Shaping a nanobody for a Flavobacteriaceae S24/S26 peptidase domain protein

How does a binder cover a surface that is partly oily and partly polar? This site, on a peptidase S24/S26A/S26B/S26C domain-containing protein from Flavobacteriaceae, mixes aromatic and aliphatic side chains with charged groups and exposed loop backbone. Burying hydrocarbon is generally favorable, but a polar group that gives up its water needs a new partner.

The target sequence is: MDEIIHYKKKNKLSWNTLAECLPISGDSLRIAFKRNSVDQYYINTIKTHFEISNKIEQKKSSNTKEDNFKGIPSYTTDISNHIKTSFSDVLEIPEFYVNYKPFNDCTAYVNIYGDNMLPKYGNGDRLAIKQIFNLDVLIWGETYLVVTNGNANNLRTFKDVHPHKEFDKIILRATNPNYAGDIIINKTDILSMFIIKGKISHNFI

The starting nanobody, 115 residues long, is: EVQLVESGGGLVQTGDSLRLSCAASGSEFSVTIGAWFRQAPGKQRELVARVNFLMDIEYADFAKVRFTISRDTAKQTVYLQMSSLRPEDTAVYYCAVQARADIYWGQGTQVTVSS

The predicted pose of the binder on its target:
């Protein structure tokens, strides 16, 4: 739609001229553009007739104002066995997007696997995660995705976070009591941390 | 509404180092993926390196030894440390970031390596 307005302005075309390829008047086309209600078929017809590129209004900049929100990306990568696969021409391609307004401040959706976080989270749950930045203000007992450097064994794991007697450390604990062995890590070894805002769970079928 | 501010390019000599920075601002959403691309005159734009929100990194073959991508998640900034620069590294370097569902590109910063 913006490409057509840019083309019209650049080439000093009237609305009547743009509407030559359409079954509506130039005035009707003008009103529809003003109201942002132009039929997509008409848009495509104009672009085809005048050979208008979708790139006309974007000169060099990639700072494009968002005009169509798809939702928050969901990735299929297994965090516990993460092996990065290459993407040929773009950054990382998500499996799908989730547009659920209460979680649209989240960073991503990711899967959790295994039973070590039962009963909070089960195998195959899709978790909405939001990055946190202040590690001095953690919600104790809550589940976080924790990403560490090599000093803490390159962890990428969901754990409940508990306070340690040393302020610069935290305790990572599985929710499932059948899993023993707290993990104690230094806060300085944490590369990023994410709180879970919600989940999508599968019923067994 | 993510805005990208690239810096650190310039004219340098063979063997020098440069550090490129790309700061993302104007959004409360985290950058999920940061990347650097480059385009030499008459060539196609090519990936240099990318890093995702789990800190997994991919390098182009030419960059694996001499370049290091990193990010500061608190500042929402992506860095490219370039070492042992060569004349063939002369290009416009573009930052790209993904935030939410959208990919944003910087304006580009010129790196010129003289012999």
């Amino acid at each position: 739609m913006d490409e057509i307005i840019h083309y019209k302005k650049k080439n000093k075309l009237s609305w009547n001229t743009l509407a030559e390829c359409l079954p509506i008047s130039g005035d009707s086309l003008r009103i529809a553009f003003k109201r942002n209600s132009v039929d997509q078929y008409y848009i495509n017809t104009i672009k085809t007739h005048f050979e208008i590129s979708n790139k006309i209004e974007q000169k060099k900049s990639s700072n494009t104002k968002e005009d169509n929100f798809k939702g928050i990306p969901s990735y299929t990568t297994d965090i516990s066995n993460h092996i990065k696969t290459s993407f040929s021409d773009v950054l990382e391609i998500p499996e799908f997007y989730v547009n659920y307004k209460p979680f649209n401040d989240c960073t991503a959706y990711v899967n959790i696997y295994g039973d070590n976080m039962l009963p909070k989270y089960g195998n195959g749950d899709r978790l909405a995660i939001k990055q946190i930045f202040n590690l001095d203000v953690l919600i104790w007992g809550e589940t976080y995705l924790v990403v560490t450097n090599g000093n803490a064994n390159n962890l990428r794991t969901f754990k409940d976070v508990h306070p340690h007697k040393e302020f610069d450390k935290i305790i990572l604990r599985a929710t499932n009591p059948n899993y023993a062995g707290d993990i104690i890590i230094n806060k300085t070894d944490i590369l990023s941390m994410f709180i879970i805002k919600g989940k999508i769970s599968h019923n067994f079928i | 509404e993510v805005q990208l501010v690239e810096s650190g390019g310039g004219l340098v000599q063979t063997g020098d180092s440069l550090r490129l920075s790309c700061a993302a601002s104007g959004s409360e959403f985290s950058v999920t993926i940061g990347a650097w691309f480059r385009q030499a005159p008459g060539k196609q734009r090519e990936l240099v390196a990318r890093v995702n929100f789990l800190m997994d990194i991919e390098y182009a073959d030419f960059a694996k030894v001499r370049f290091t991508i990193s990010r500061d998640t608190a500042k929402q900034t992506v860095y490219l440390q370039m070492s042992s620069l060569r004349p063939e590294d002369t290009a416009v370097y573009y930052c790209a970031v993904q935030a939410r569902a959208d990919i944003y590109w910087g304006q580009g910063t010129q790196v010129t390596v003289s012999s």

Numbering runs sequentially along each chain and follows no antibody scheme. All structures and outcomes here are model predictions, and none has been tested by experiment. Each round mutates the incumbent, the best design so far.

1. Can we order T32->Y/R50->W without worrying about losing predicted binding? No, binding is expected to drop. In the starting design, T32 in CDR1 only grazes target Y75 and T107, while R50 in CDR2 lies against target F87 and hydrogen-bonds to the backbone of target L91. With two bulky aromatics in their place, the model cannot position the binder reliably. Losing the arginine's contacts may matter, but we cannot separate the two mutations. The starting design remains the incumbent.

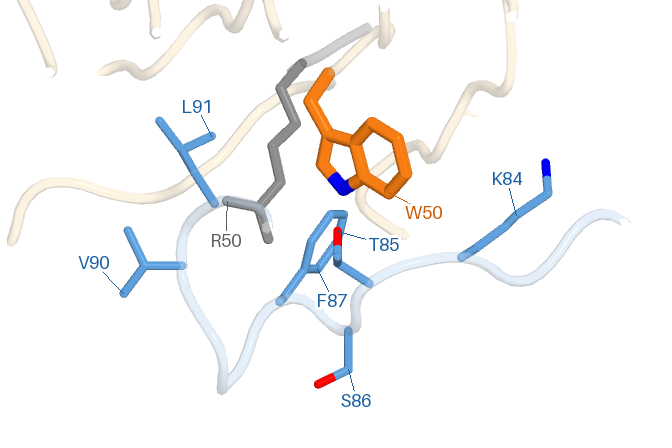
Binder R50->W is shown near target F87, V90 and L91, with the old side chain gray, the new one orange and target residues blue. Each close-up shows one of several predicted models, with close polar atoms joined by dashes; the text follows the consensus of the predictions, so the two can differ.

2. Is the A101->Q variant predicted to be worse at binding than the incumbent? No, it is predicted to be better. A101 in CDR3 touches target K70 and Y97. Glutamine keeps both, adds target F69, and hydrogen-bonds to the backbone of target N68 and K70. The likely lesson is that an amide can satisfy exposed loop backbone, which a methyl group cannot do. We carry Q101 forward.

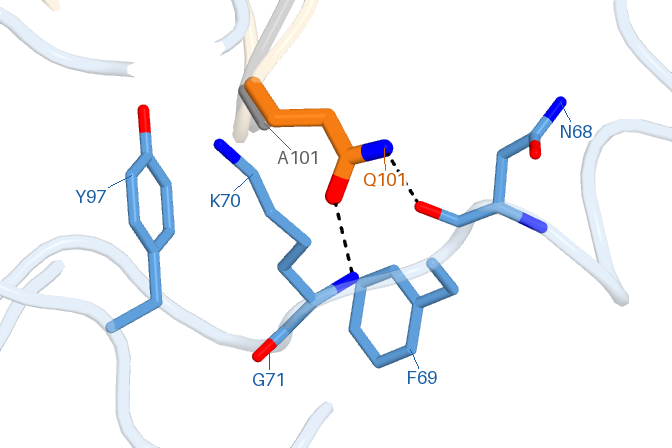
Binder A101->Q is shown beside target N68, F69, K70 and Y97.

3. Is the R100->Y variant modelled as a stronger binder than the incumbent? No, the two come out about equivalent. R100 in CDR3 rests on target F69 and I72 and hydrogen-bonds to the backbone of target N104. Tyrosine covers the same pair and bonds to the backbone of target C106 instead. The pose shifts, adding contacts elsewhere with target F87, V90 and L91, yet with no clear gain. Either side chain seems able to do this job, and R100 stays.

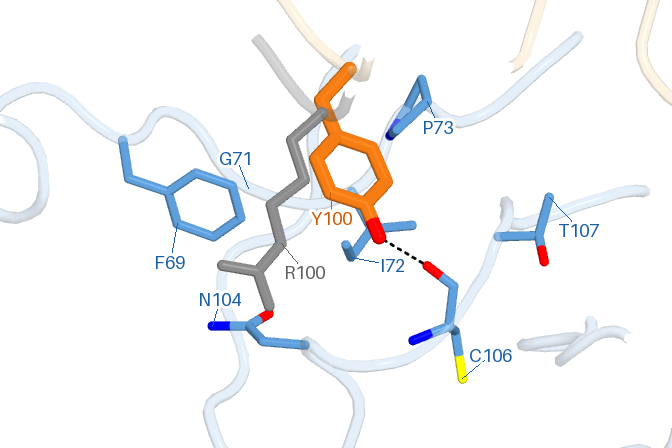
Binder R100->Y is shown with target F69, I72, N104 and C106.

4. Can we order A35->L/R50->M and expect to keep our binding? No, predicted binding falls sharply. In the incumbent's model, A35 in CDR1 touches target P23, and R50 now forms a salt bridge with target E92. The variant has no dependable pose. Methionine cannot supply the charge, and leucine may crowd a space suited to alanine, so either could be responsible. Neither is kept.

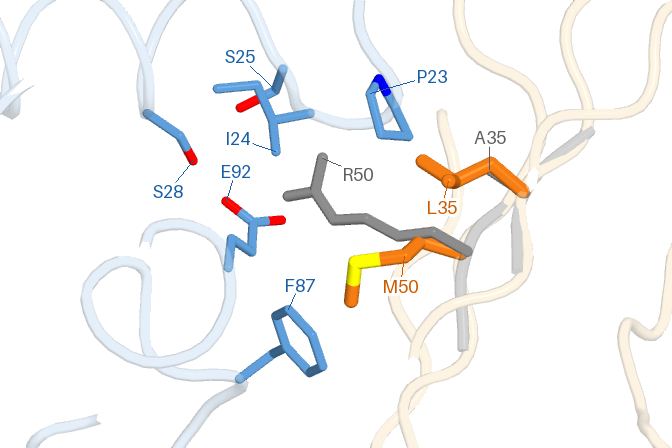
Binder A35->L/R50->M is laid onto the earlier design's pose, near target P23, F87 and E92.

5. Is the L54->F variant computed to bind worse than the incumbent? Yes, far worse. L54 in CDR2 touches target I79, and its backbone hydrogen-bonds to target R156. Phenylalanine spreads across target T77, I79, V110, L145 and R156, but that hydrogen bond disappears, and binder F53 loses touch with target T107. Perhaps the ring disturbs how the loop sits. Notice that touching more of the target does not guarantee a better design. We keep L54.

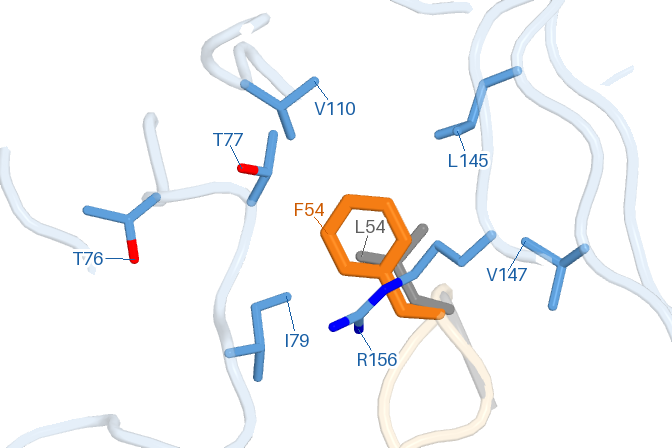
Binder L54->F is shown among target T77, I79, V110, L145 and R156.

6. Is N52->R/F53->L expected to make a stronger binder than the incumbent? No, a weaker one. In CDR2, N52 touches target F87, while F53 lies in a largely nonpolar patch of target Y75, T107, A108, V110 and F194. The variant docks differently. Its R52 pairs with target D182 but also sits against the like-charged target R173, and its L53 finds no lasting partner. The mutations together appear to cost the loop its anchorage, and both are dropped.

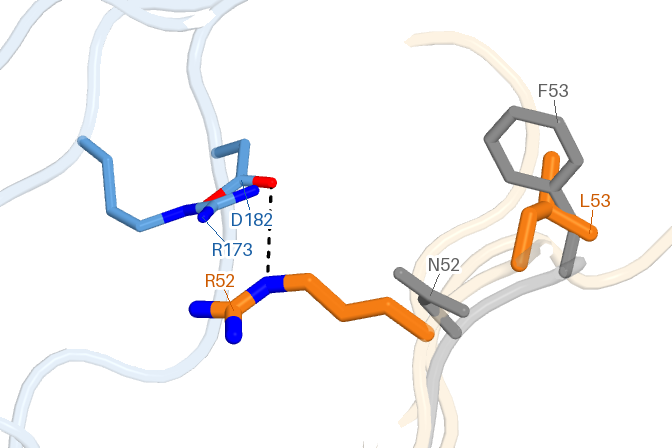
Binder N52->R/F53->L is shown with target R173 and D182.

7. Can we order F53->Y without fear for the predicted binding? No, the model expects a large loss. Only a hydroxyl is added to the ring that lies against target Y75, A108, V110 and F194, yet the binder can no longer be placed with confidence. We can infer that this patch lacks either room for the oxygen or a partner to replace its water. F53 stays.

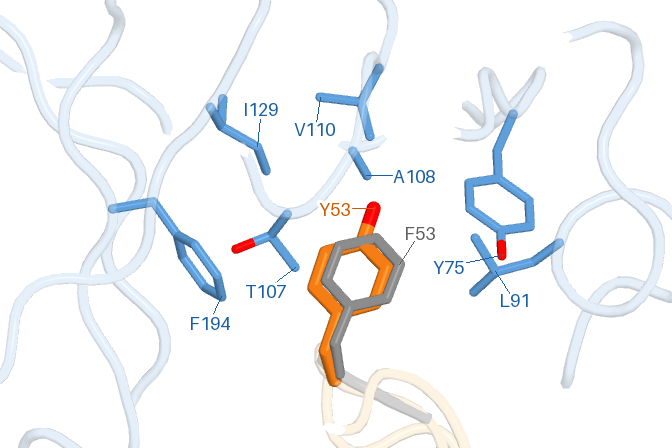
Binder F53->Y is laid onto the earlier design's pose, among target Y75, A108, V110 and F194.

8. Is the M55->F/E58->K variant worse at binding than the incumbent, by prediction? No, it is better. Both positions lie in CDR2. Phenylalanine meets the same target V147 and L191 as methionine, with a broader, stiffer surface. Binder E58 sits near target E92, acid beside acid, whereas lysine removes that pairing and merely brushes target I83. The pose shifts, and framework T73 gains a hydrogen bond to the backbone of target L191. Better packing, relief of repulsion or both could explain the gain. Both mutations go forward.

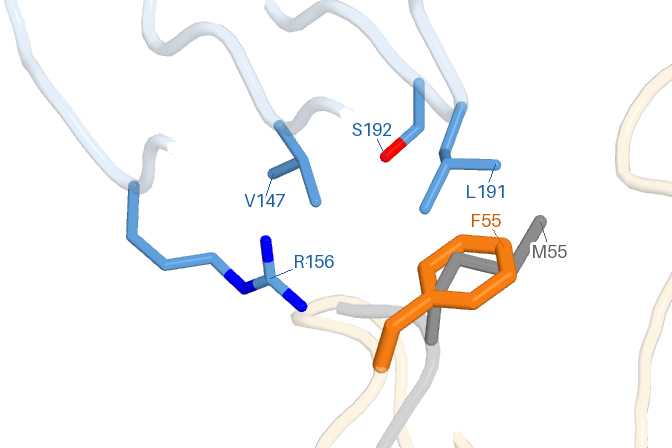
Binder M55->F is shown beside target V147, R156, L191 and S192.

9. Is the N52->H variant a stronger predicted binder than the incumbent? No, it is far weaker. In this incumbent, N52 hydrogen-bonds to target E92. With histidine, no trustworthy pose emerges. Histidine can form hydrogen bonds too, so the trouble may lie in its bulk or the direction of its donors. We retain N52.

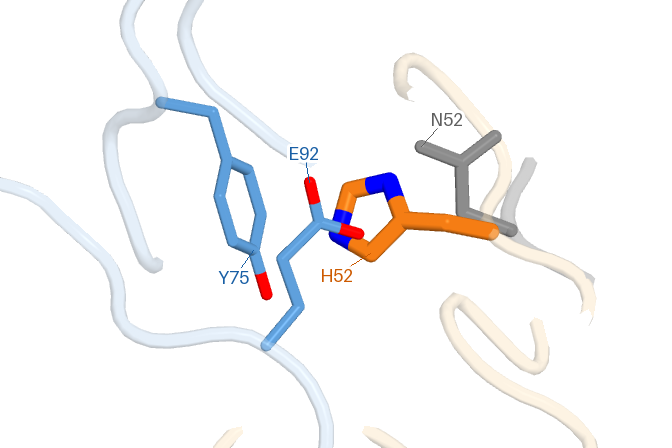
Binder N52->H is laid onto the earlier design's pose, beside target Y75 and E92.

10. Can we order T32->L/I103->V without expecting to lose binding? Yes, binding is predicted to improve. Where binder T32 only skims target Y75 and T107, leucine settles against T107. In CDR3, I103 touches target V90, and the smaller valine reaches both V90 and L91. Framework F37 also comes to rest on target V90. This looks like a closer nonpolar fit, though neither mutation can claim the credit alone. Both join the incumbent.

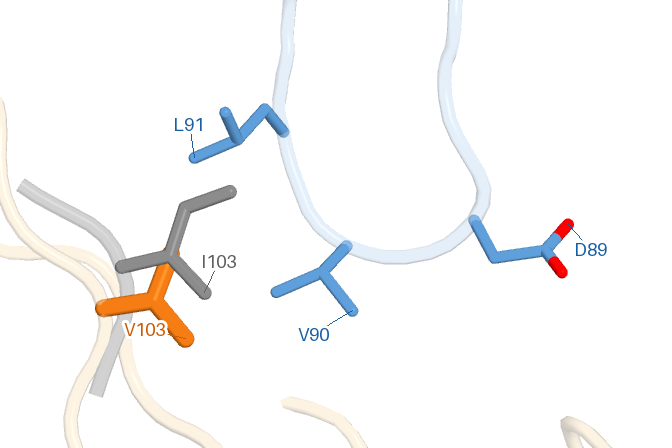
Binder I103->V is shown against target D89, V90 and L91.

11. Is L54->I/D56->G modelled as worse at binding than the incumbent? Yes, worse. Isoleucine keeps the backbone hydrogen bond to target R156 but moves from target I83 to target Y75, I129 and F194. Glycine gives up the bonds that binder D56 makes to target H82 and the backbone of target I83, and scarcely reaches target V147. As the pose shifts, binder F53 loses target Y75 and A108. New contacts, including a salt bridge from binder R50 to target D78, apparently fail to compensate. The incumbent stands.

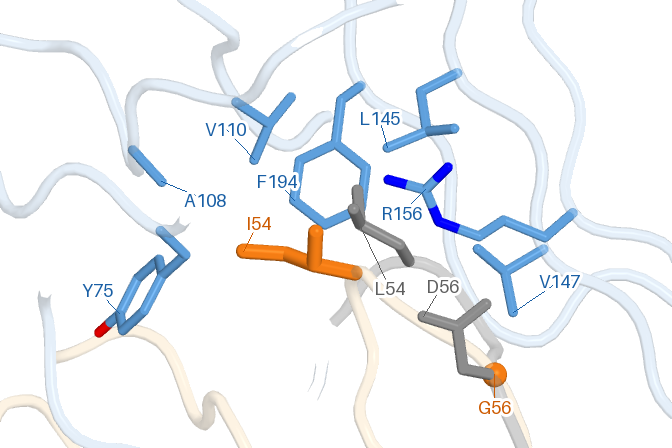
Binder L54->I/D56->G is shown with target Y75, V147, R156 and F194.

12. Is the I33->V variant computed to be a stronger binder than the incumbent? Yes, stronger. I33 in CDR1 lies against target L91 and E92, while valine, one carbon smaller, lies against target V90 and E92. Elsewhere, binder S30 gains a hydrogen bond to target T107, and binder K58 reaches target F87. Trimming this side chain plausibly lets other residues settle closer. We carry V33 forward.

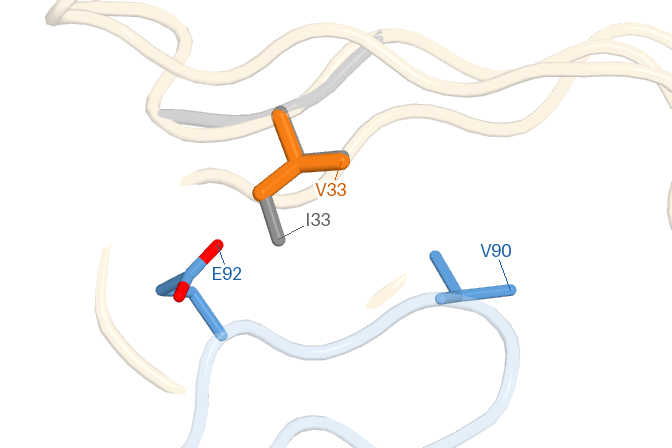
Binder I33->V is shown next to target V90 and E92.

13. Can we order Q101->R without worrying about predicted binding? No, it is expected to drop steeply. Arginine still touches target Y97, but glutamine's hydrogen bonds to the backbone of target N68 and K70 are gone. In the shifted pose, R101 contacts target Y41 and bonds to it through its own backbone, while framework W105 loses target V90. Recall the alanine that began here: glutamine seems to offer a reach and bonding pattern that neither alternative matches. Q101 stays.

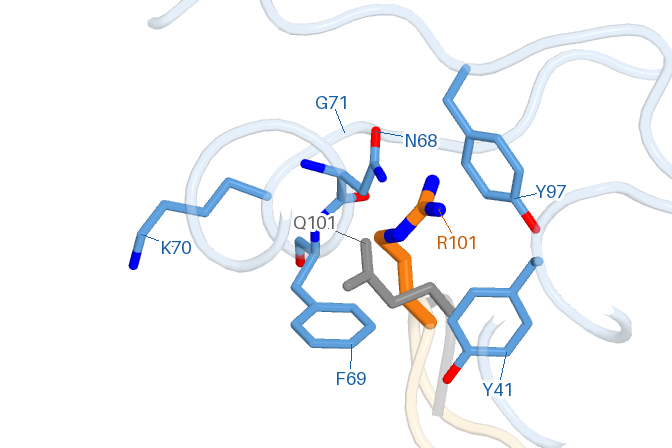
Binder Q101->R is shown with target Y41, N68, K70 and Y97.

14. Is the V33->A/L54->Y variant predicted to bind worse than the incumbent? Yes, much worse. Alanine trades target V90 and E92 for L91. Tyrosine leaves target I83 for T77, I79 and R156, keeping the backbone hydrogen bond. The pose shifts, parting binder S30 from target T107 and binder F53 from target I83. Together with round 5, this suggests that a ring fits poorly at binder position 54 even when that bond survives, although the alanine may share the blame. Neither mutation is kept.

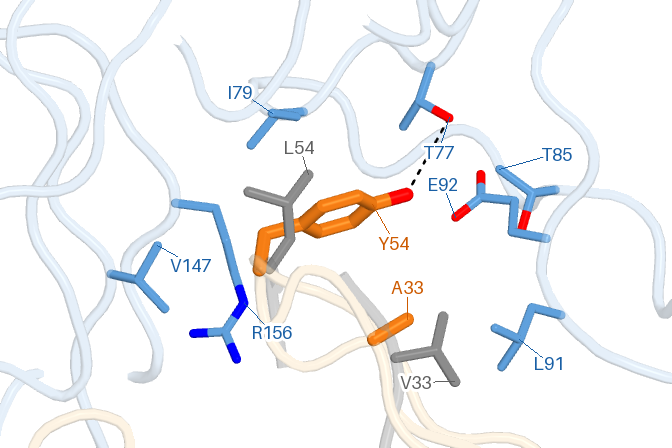
Binder V33->A/L54->Y is shown among target T77, I79, L91, E92 and R156.

15. Is the G26->T/L32->Y variant expected to bind more strongly than the incumbent? No, more weakly. In CDR1, G26 has only glancing contact with target T45, and threonine holds no consistent contact. Tyrosine replaces leucine's packing against target T107 with a hydrogen bond to its backbone, and leans on target P73 and Y75. But the pose shifts, and binder S30 loses its hydrogen bonds to target T107 and Q131. That trade may be unfavorable, or replacing glycine may strain the loop. The incumbent is unchanged.

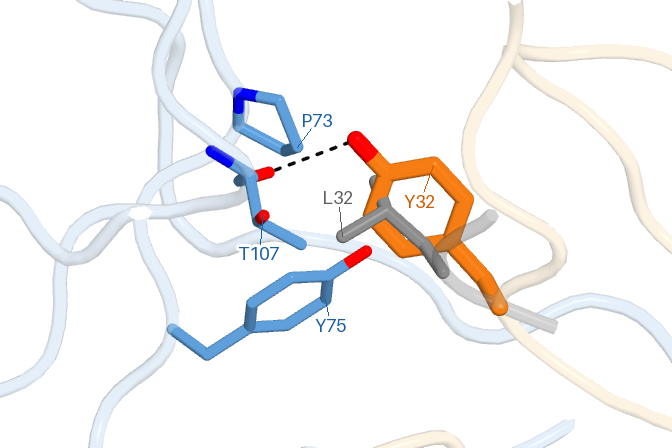
Binder L32->Y is shown beside target P73, Y75 and T107.

16. Can we order F53->R/D102->Q and expect binding to hold? No, a large drop is predicted. Binder F53 now nestles among target Y75, I83, A108, V110 and F194, whereas D102 in CDR3 has no regular partner on the target. The variant yields no reliable pose. Putting a charge into that oily patch is the likelier cause, given round 7, but the CDR3 mutation is never tried alone. We keep neither.

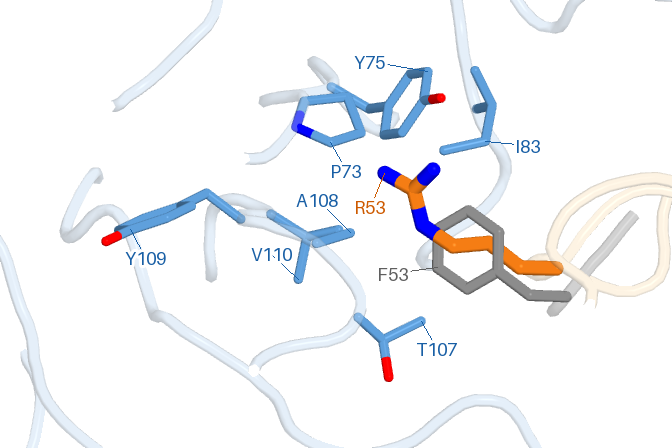
Binder F53->R is laid onto the earlier design's pose, among target Y75, I83, A108 and V110.

The best design overall is the incumbent from round 12, carrying T32->L/I33->V/M55->F/E58->K/A101->Q/I103->V. It is predicted to bind far better than the start, and its interface is modelled with confidence.

Its sequence is: EVQLVESGGGLVQTGDSLRLSCAASGSEFSVLVGAWFRQAPGKQRELVARVNFLFDIKYADFAKVRFTISRDTAKQTVYLQMSSLRPEDTAVYYCAVQARQDVYWGQGTQVTVSS

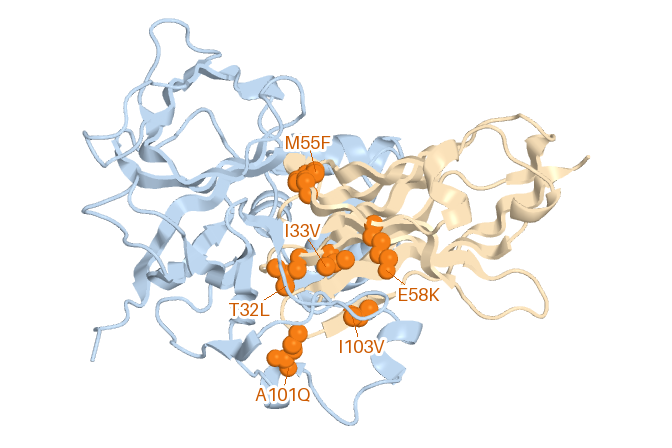
The whole final complex is shown with the target pale blue, the binder pale orange and the side chains that differ from the start as orange spheres.

So what does this target want from a binder? The predictions favor a hydrophobic center in CDR2: F53 on the patch around target Y75, V110 and F194, L54 against target I83, and F55 over target V147 and L191, with the loop's backbone bonded to target R156. Around it they favor polar partners, with binder R50 and N52 facing target E92, binder D56 facing target H82, and no acid at binder position 58. The evidence for positions 50, 55, 56 and 58 comes only from paired mutations.

In CDR3, the predictions favor glutamine at 101 to pair with the backbone of target N68 and K70, while position 100 accepts arginine or tyrosine. Modest aliphatic side chains suit the rest, with valines at binder positions 33 and 103 against the loop around target V90, and leucine at 32 against target T107. Of these three, only V33 is tested on its own. The predictions argue against a hydroxyl or a charge at binder position 53, aromatic rings at 54, larger residues at 52, and arginine at 101.